Researcher: The target is a head decoration protein from Bacillales: MAESLIQTNSVTFDNLIAGHSEIVTDGITLKAGQAYLKGSVIGLTTATPKGSLVDSTKSDGTQTPYGILTEDVDATTADAPGVVYVRGEFNESKLIFGGTDTIATHKKSLRNAGIITRKTKKA

The starting nanobody, numbered sequentially, is: EVQLVESGGGLVQPGGSLRLSCAASGGNIRLYGLGWFRQAPGKEREFVAAIGWLRGRTAYADSVKGRFTISADNSKNTAYLQMNSLKPEDTAVYYCAKIFDGEADDWGQGTLVTVSS

This is the structural model for those sequences.
């Protein structure tokens, strides 16, 4: 009961979520070495699954999106727990990618993962 | 990119204290951390302490735990290293660096700390 109320509140305030589709989340470990902001597109390493910003230049598994980070997490000095959306519809202008990647780099792979991205009109 | 400027180095007697400063500019400060590293003559540069700008999480090398304290003032974009109970083996050039994606880069020019009688 309480979890549905929290999910409802998180969908409306920051313009990250762009649709009404069922939202599914997953808990992950974010890899030490930086902070991660809400809206970061996260890939997981394949050896020991840890999340970091998706970066198409990598070959450790983080070149492929896994989910979108739900809130800021500071993993600068140690691994830290985080929660990612793994299904839903999201405002592509609010997504954060690693390296020089853009939404164009990852739109298809996000769609294949069940993550729909949409442009929204700006004021 | 990120520009880092250290200050506060000097000569101090064993058992003394010194406070180093690292002023940061540039980059998205919320994403990176700031680390202090040191290099003694003839040795490789080694990690001393780090702090994340976003939440202020810290880490320390075992050799300095309990003696050194890292802190940050986000209003001044400045991190500090308070060094207490200094020993001769703490003598080194101290560098600050940006920590991002598990890498240290954008190094400052360094500030010399000498601990001797």
């Amino acid at each position: 009961m309480a979890e549905s109320l929290i999910q409802t509140n998180s969908v409306t305030f920051d313009n990250l979520i762009a649709g009404h589709s069922e939202i599914v989340t997953d808990g992950i470990t974010l890899k030490a070495g930086q902070a991660y902001l809400k809206g970061s597109v996260i890939g997981l390493t394949t050896a020991t699954p840890k999340g970091s910003l998706v970066d198409s230049t990598k070959s450790d598994g983080t070149q492929t999106p896994y989910g979108i980070l739900t809130e800021d997490v500071d993993a600068t000095t140690a691994d830290a727990p985080g929660v990612v959306y793994v299904r839903g519809e999201f405002n592509e202008s609010k997504l954060i990618f690693g390296g020089t990647d853009t939404i164009a780099t990852h739109k298809k792979s996000l769609r294949n993962a069940g993550i729909i991205t949409r442009k929204t009109k700006k004021a | 990119e990120v520009q880092l400027v250290e200050s506060g180095g000097g000569l101090v007697q064993p058992g003394g204290s010194l406070r180093l400063s690292c002023a940061a500019s540039g980059g998205n400060i919320r994403l990176y951390g700031l680390g202090w590293f040191r290099q003694a003559p003839g040795k490789e540069r080694e990690f001393v302490a780090a702090i994340g700008w976003l939440r202020g999480r810290t880490a320390y090398a075992d050799s300095v735990k309990g003696r050194f304290t890292i802190s940050a003032d986000n209003s001044k974009n400045t991190a500090y290293l308070q060094m207490n109970s200094l020993k001769p083996e703490d003598t080194a050039v101290y560098y600050c660096a940006k920590i991002f994606d598990g890498e240290a880069d954008d190094w400052g020019q360094g500030t010399l700390v000498t601990v001797s009688s």

Modeller: All structures and outcomes here are computed, with each replacement's effect inferred from a predicted interface and never measured.

Researcher: Explain what asparagine in place of Arg57 and glutamate in place of Thr58, both in CDR2, do to binding.

Modeller: They leave predicted binding about the same. Asn57 keeps arginine's hydrogen bond to the backbone of target Asp74 and also rests against that residue. Position 58 only grazes target Thr77 either way. A neutral donor apparently serves at 57, and the parent stays.

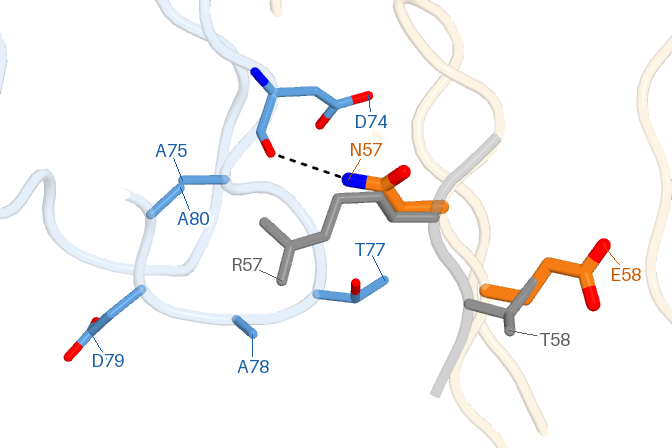
Asn57 and Glu58 near target Asp74 and Thr77, with old side chains gray, new ones orange and target residues blue. Each close-up shows one of several predicted models, with close polar atoms joined by dashes; some don't hold up in repeat predictions, and the text doesn't count them.

Researcher: If valine in place of Ile51 and asparagine in place of Leu54 were adopted, would they be worth keeping?

Modeller: No, predicted binding falls sharply, and no reliable pose emerges. In the parent, Ile51 hardly reaches the target, while Leu54 lies against its Ala35 and Asp74. Making that nonpolar contact polar is the likelier cause, though the two replacements aren't separated.

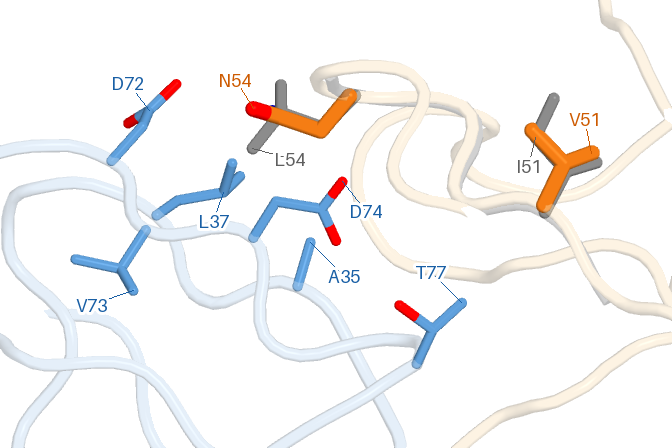
Val51 and Asn54 with target Ala35, Asp74 and Thr77.

Researcher: Does phenylalanine in place of Leu54, alone, improve binding?

Modeller: No, it makes predicted binding far worse, again without a dependable pose. Phenylalanine is hydrophobic too, but larger and flat, so the spot by target Ala35 and Asp74 seems to need leucine's size and shape.

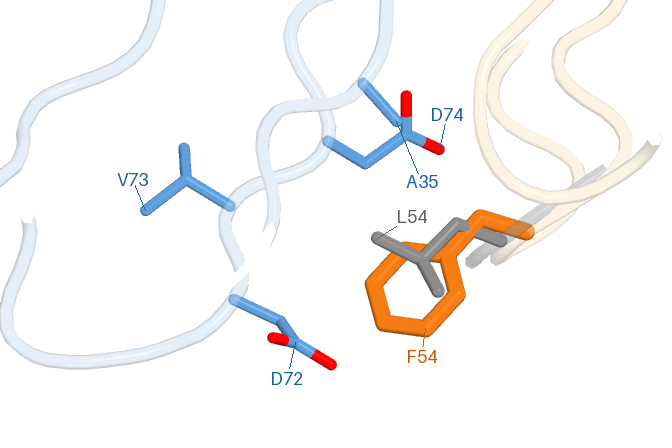
Phe54 with target Ala35 and Asp74.

Researcher: Can leucine in place of the binder's Gly33, in CDR1, and aspartate in place of Gly52 be regarded as beneficial?

Modeller: No, the pair is predicted to be highly detrimental, leaving the pose uncertain. Both glycines skim target Thr76, and Gly52 also lies near Asp74 and Thr77. There may be no room for side chains, and an aspartate could repel Asp74.

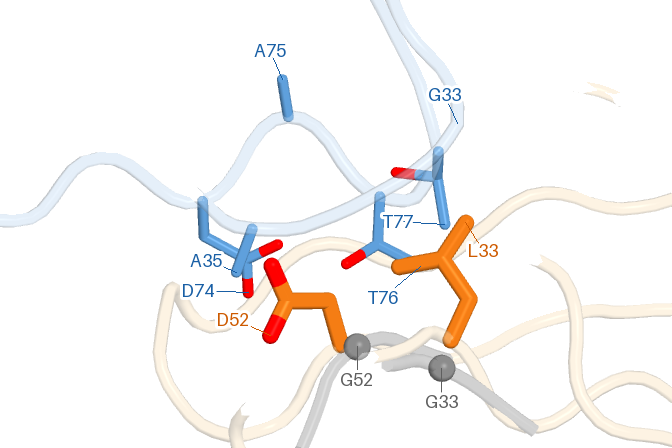
Leu33 and Asp52 laid onto the parent's pose, near target Asp74, Thr76 and Thr77.

Researcher: Explain what valine in place of Phe100 and glycine in place of Asp101 do in CDR3.

Modeller: They severely impair predicted binding, and the binder can't be placed with confidence. Phe100 normally leans on target Gln34, while Asp101 forms a salt bridge with target Lys58 and a backbone hydrogen bond with target Gly33. Shrinking both removes packing surface and charge, and glycine may loosen the loop.

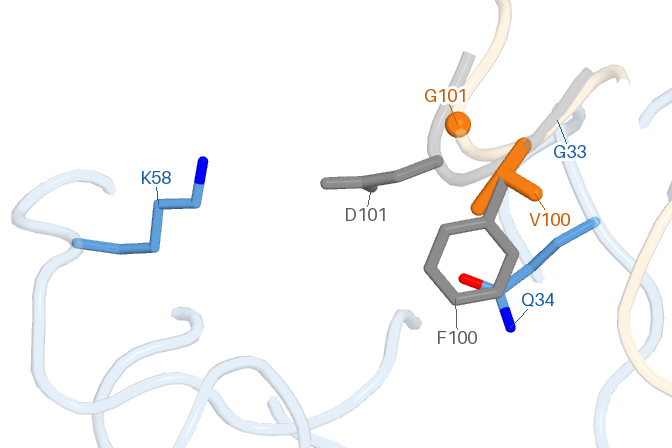
Val100 and Gly101 with target Gly33, Gln34 and Lys58.

Researcher: Would asparagine in place of Arg30, in CDR1, and lysine in place of Ala50, in CDR2, be worth keeping?

Modeller: No, modelled binding declines. Arg30 lies along target Leu37 and forms a salt bridge with Asp72, whereas the short, neutral Asn30 only brushes Ala35 and Leu37. Lys50 makes closer contact with target Thr77. The lost bridge plausibly outweighs that, although lysine could carry its own cost.

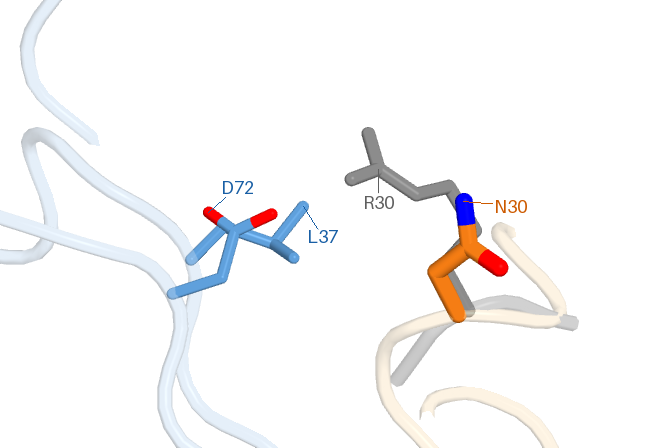
Asn30 with target Leu37 and Asp72.

Researcher: Do leucine in place of Gly52 and tyrosine in place of Thr58 improve binding?

Modeller: No, predicted binding is much worse, with no trustworthy pose. Both original residues touch the target only lightly around Thr77. Since position 58 accepted glutamate earlier, I suspect crowding at 52, but the bulky tyrosine may contribute.

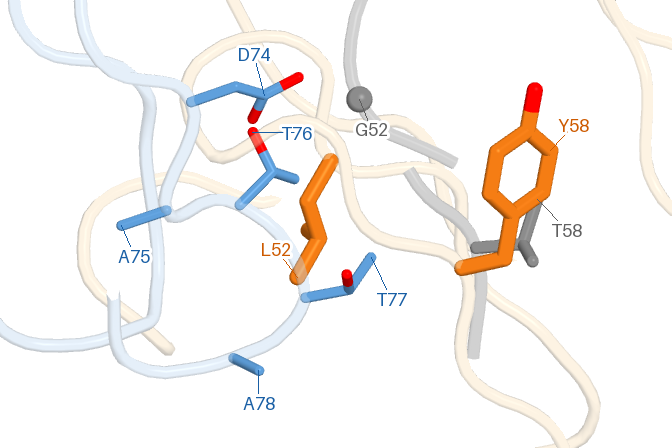
Leu52 and Tyr58 laid onto the parent's pose, near target Asp74, Thr76 and Thr77.

Researcher: Can leucine in place of Arg57 and tyrosine in place of Ala59 be considered beneficial?

Modeller: No, they are expected to be very detrimental, and no convincing complex forms. Leucine's side chain cannot donate the hydrogen bond to target Asp74's backbone, and tyrosine may be too large where Ala59 meets target Thr77. Either could be responsible.

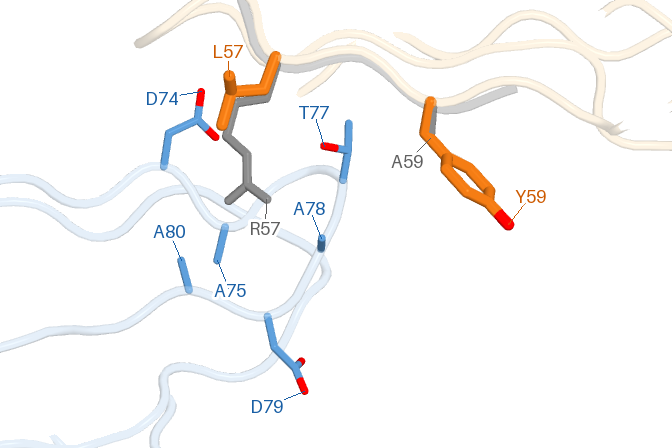
Leu57 and Tyr59 with target Asp74 and Thr77.

Researcher: What do asparagine in place of the binder's Gly33 and glutamate in place of Arg57 do to binding?

Modeller: They greatly impair it in the prediction, leaving the pose unresolved. Glutamate swaps a donor for a negative charge beside target Asp74, and asparagine adds bulk near Thr76. Both seem unfavorable, but their effects can't be told apart.

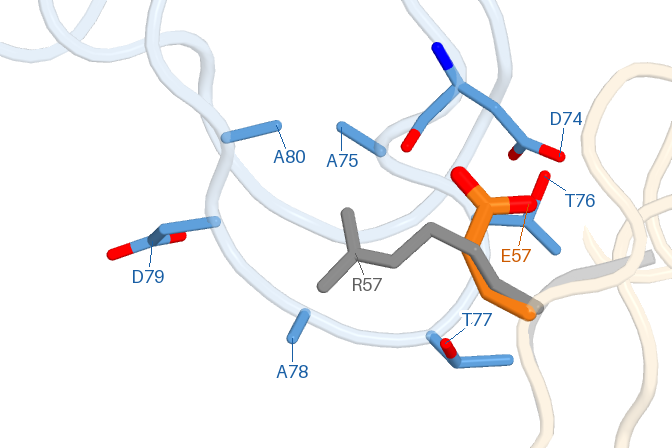
Glu57 laid onto the parent's pose, near target Asp74, Thr77 and Asp79.

Researcher: If isoleucine in place of Thr58 and leucine in place of Phe100 were adopted, would they be worth keeping?

Modeller: Not especially; predicted binding barely changes, so the parent stays. Ile58 remains marginal to target Thr77, and Leu100 takes over the contact with target Gln34, to which Asp101's backbone gains a hydrogen bond. A ring seems dispensable at 100.

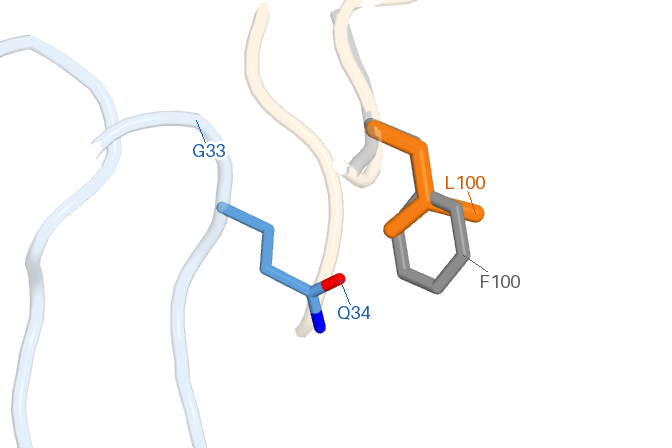
Leu100 with target Gly33 and Gln34.

Researcher: Does valine in place of Leu31, in CDR1, improve binding?

Modeller: Yes, predicted binding improves, and this design becomes the parent. Val31 keeps the backbone hydrogen bond with target Ala35 and the contact with Leu37, which the binder's Leu54 now also reaches. The shorter side chain may let the two loops settle more snugly around Leu37.

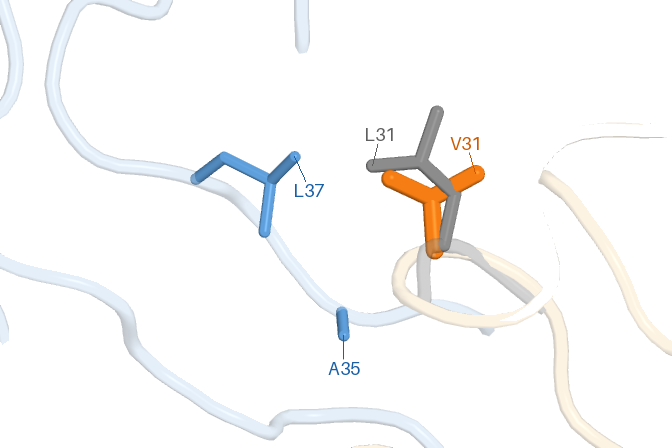
Val31 with target Ala35 and Leu37.

Researcher: Can glutamate in place of Gly56 and asparagine in place of Asp101 be regarded as beneficial?

Modeller: No, they are predicted to be detrimental. Asn101 retains the backbone bond with target Gly33 but loses the salt bridge to Lys58. Glu56, like glycine, scarcely touches target Asp74, yet brings a like charge near it. Leu54 also loses its contact with target Leu37. Either charge change could explain the decline.

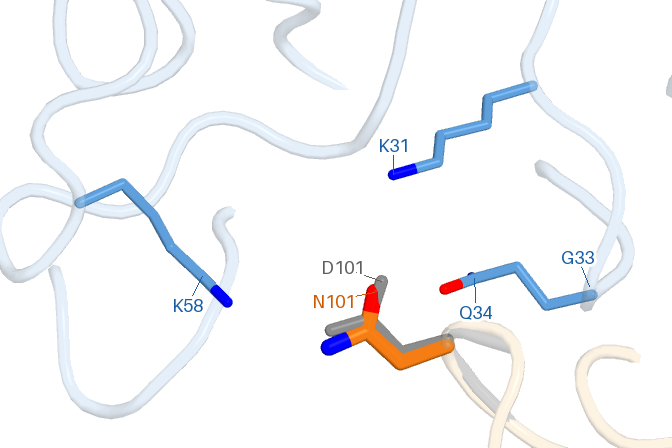
Asn101 with target Gly33, Gln34 and Lys58.

Researcher: Explain what serine in place of Arg55, in CDR2, does to binding.

Modeller: It leaves predicted binding essentially unchanged and isn't adopted. Ser55 preserves the packing and the hydrogen bond from its backbone to target Asp74, and adds another through its hydroxyl. That may just offset losing a positive charge near the aspartate.

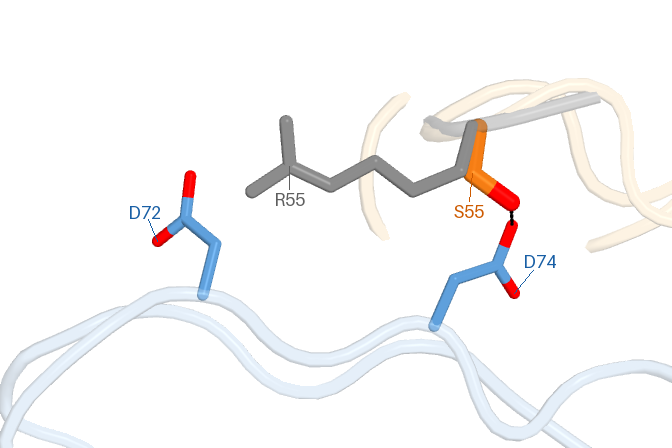
Ser55 with target Asp72 and Asp74.

Researcher: Would serine in place of Arg55 be worth keeping together with tyrosine in place of Phe100?

Modeller: Yes, modelled binding improves, and both enter the parent. Ser55 bonds to target Asp74 as before, while Arg57 stops packing there. Tyr100 rests on target Gln34 just as phenylalanine does. Serine alone is neutral, which points to tyrosine or the combination, though the contacts don't reveal why.

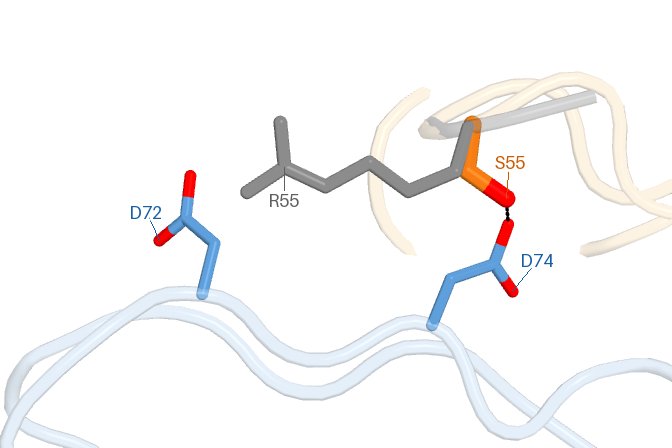
Ser55 in the design with Tyr100, shown with target Asp72 and Asp74.

Researcher: Does tyrosine in place of Asp101 improve binding?

Modeller: No, it makes predicted binding far worse. Tyr101 keeps the backbone bond with target Gly33 and packs against Gln34, but gives up both the backbone hydrogen bond to Gln34 and the salt bridge with Lys58. Every design lacking Asp101 fares worse, suggesting that its charge matters.

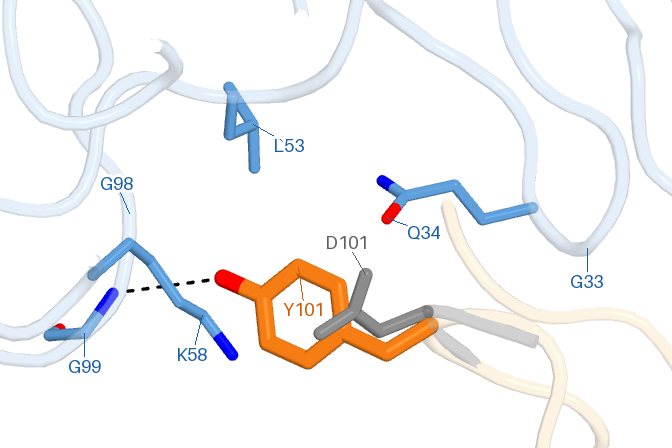
Tyr101 with target Gly33, Gln34 and Lys58.

Researcher: Can phenylalanine in place of Trp53, in CDR2, and serine in place of Gly102, in CDR3, be considered beneficial?

Modeller: Yes, they are predicted to be beneficial, and both are kept. Neither ring at 53 makes steady contact with the target. Ser102 retains glycine's backbone bond with target Gly33 and adds a side-chain hydrogen bond to the backbone of Ala32, while the binder's Ile99 now meets target Thr76. Serine offers the more visible explanation, but an indirect effect of Phe53 remains possible.

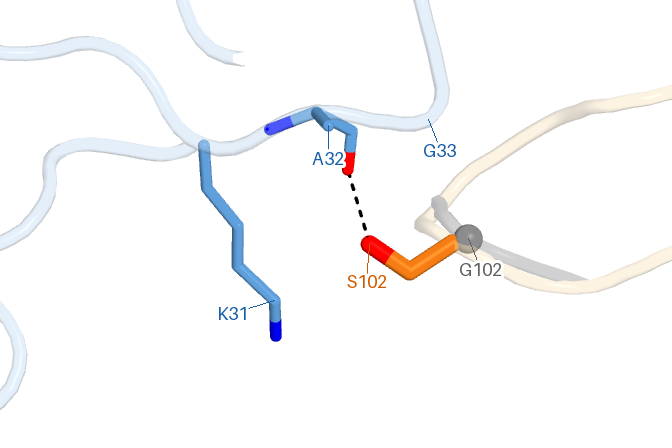
Ser102 with target Lys31, Ala32 and Gly33.

Researcher: Which design is best overall?

Modeller: That last one, carrying Val31, Phe53, Ser55, Tyr100 and Ser102. It has a confident modelled interface and is predicted to bind far better than the start: EVQLVESGGGLVQPGGSLRLSCAASGGNIRVYGLGWFRQAPGKEREFVAAIGFLSGRTAYADSVKGRFTISADNSKNTAYLQMNSLKPEDTAVYYCAKIYDSEADDWGQGTLVTVSS

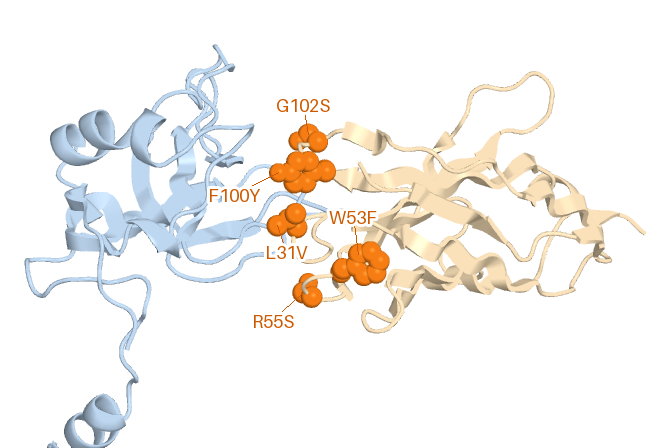
The final complex, with the target pale blue, the binder pale orange and side chains that differ from the start as orange spheres.

Researcher: What does this target want from a binder?

Modeller: The predictions favor hydrogen bonds to the target's backbone at Ala32, Gly33 and Ala35, made by binder positions 31 and 100 to 102, with a small hydroxyl side chain fitting at 102. They also favor two salt bridges, from binder Arg30 to target Asp72 and from binder Asp101 to target Lys58.

For packing, they prefer compact valine at 31 against target Leu37, leucine at 54 against Ala35 and Asp74, and tyrosine at 100 on Gln34. Target Asp74 suits hydrogen-bond donors, such as serine at 55 and arginine or asparagine at 57.

They argue against an aromatic ring at 54 and against replacing Asp101. More tentatively, since the evidence comes from paired replacements, avoid losing Arg30, making 54 polar, placing acidic residues near target Asp74, or adding bulk at the binder's Gly33, Gly52 and Ala59 beside target Thr76 and Thr77.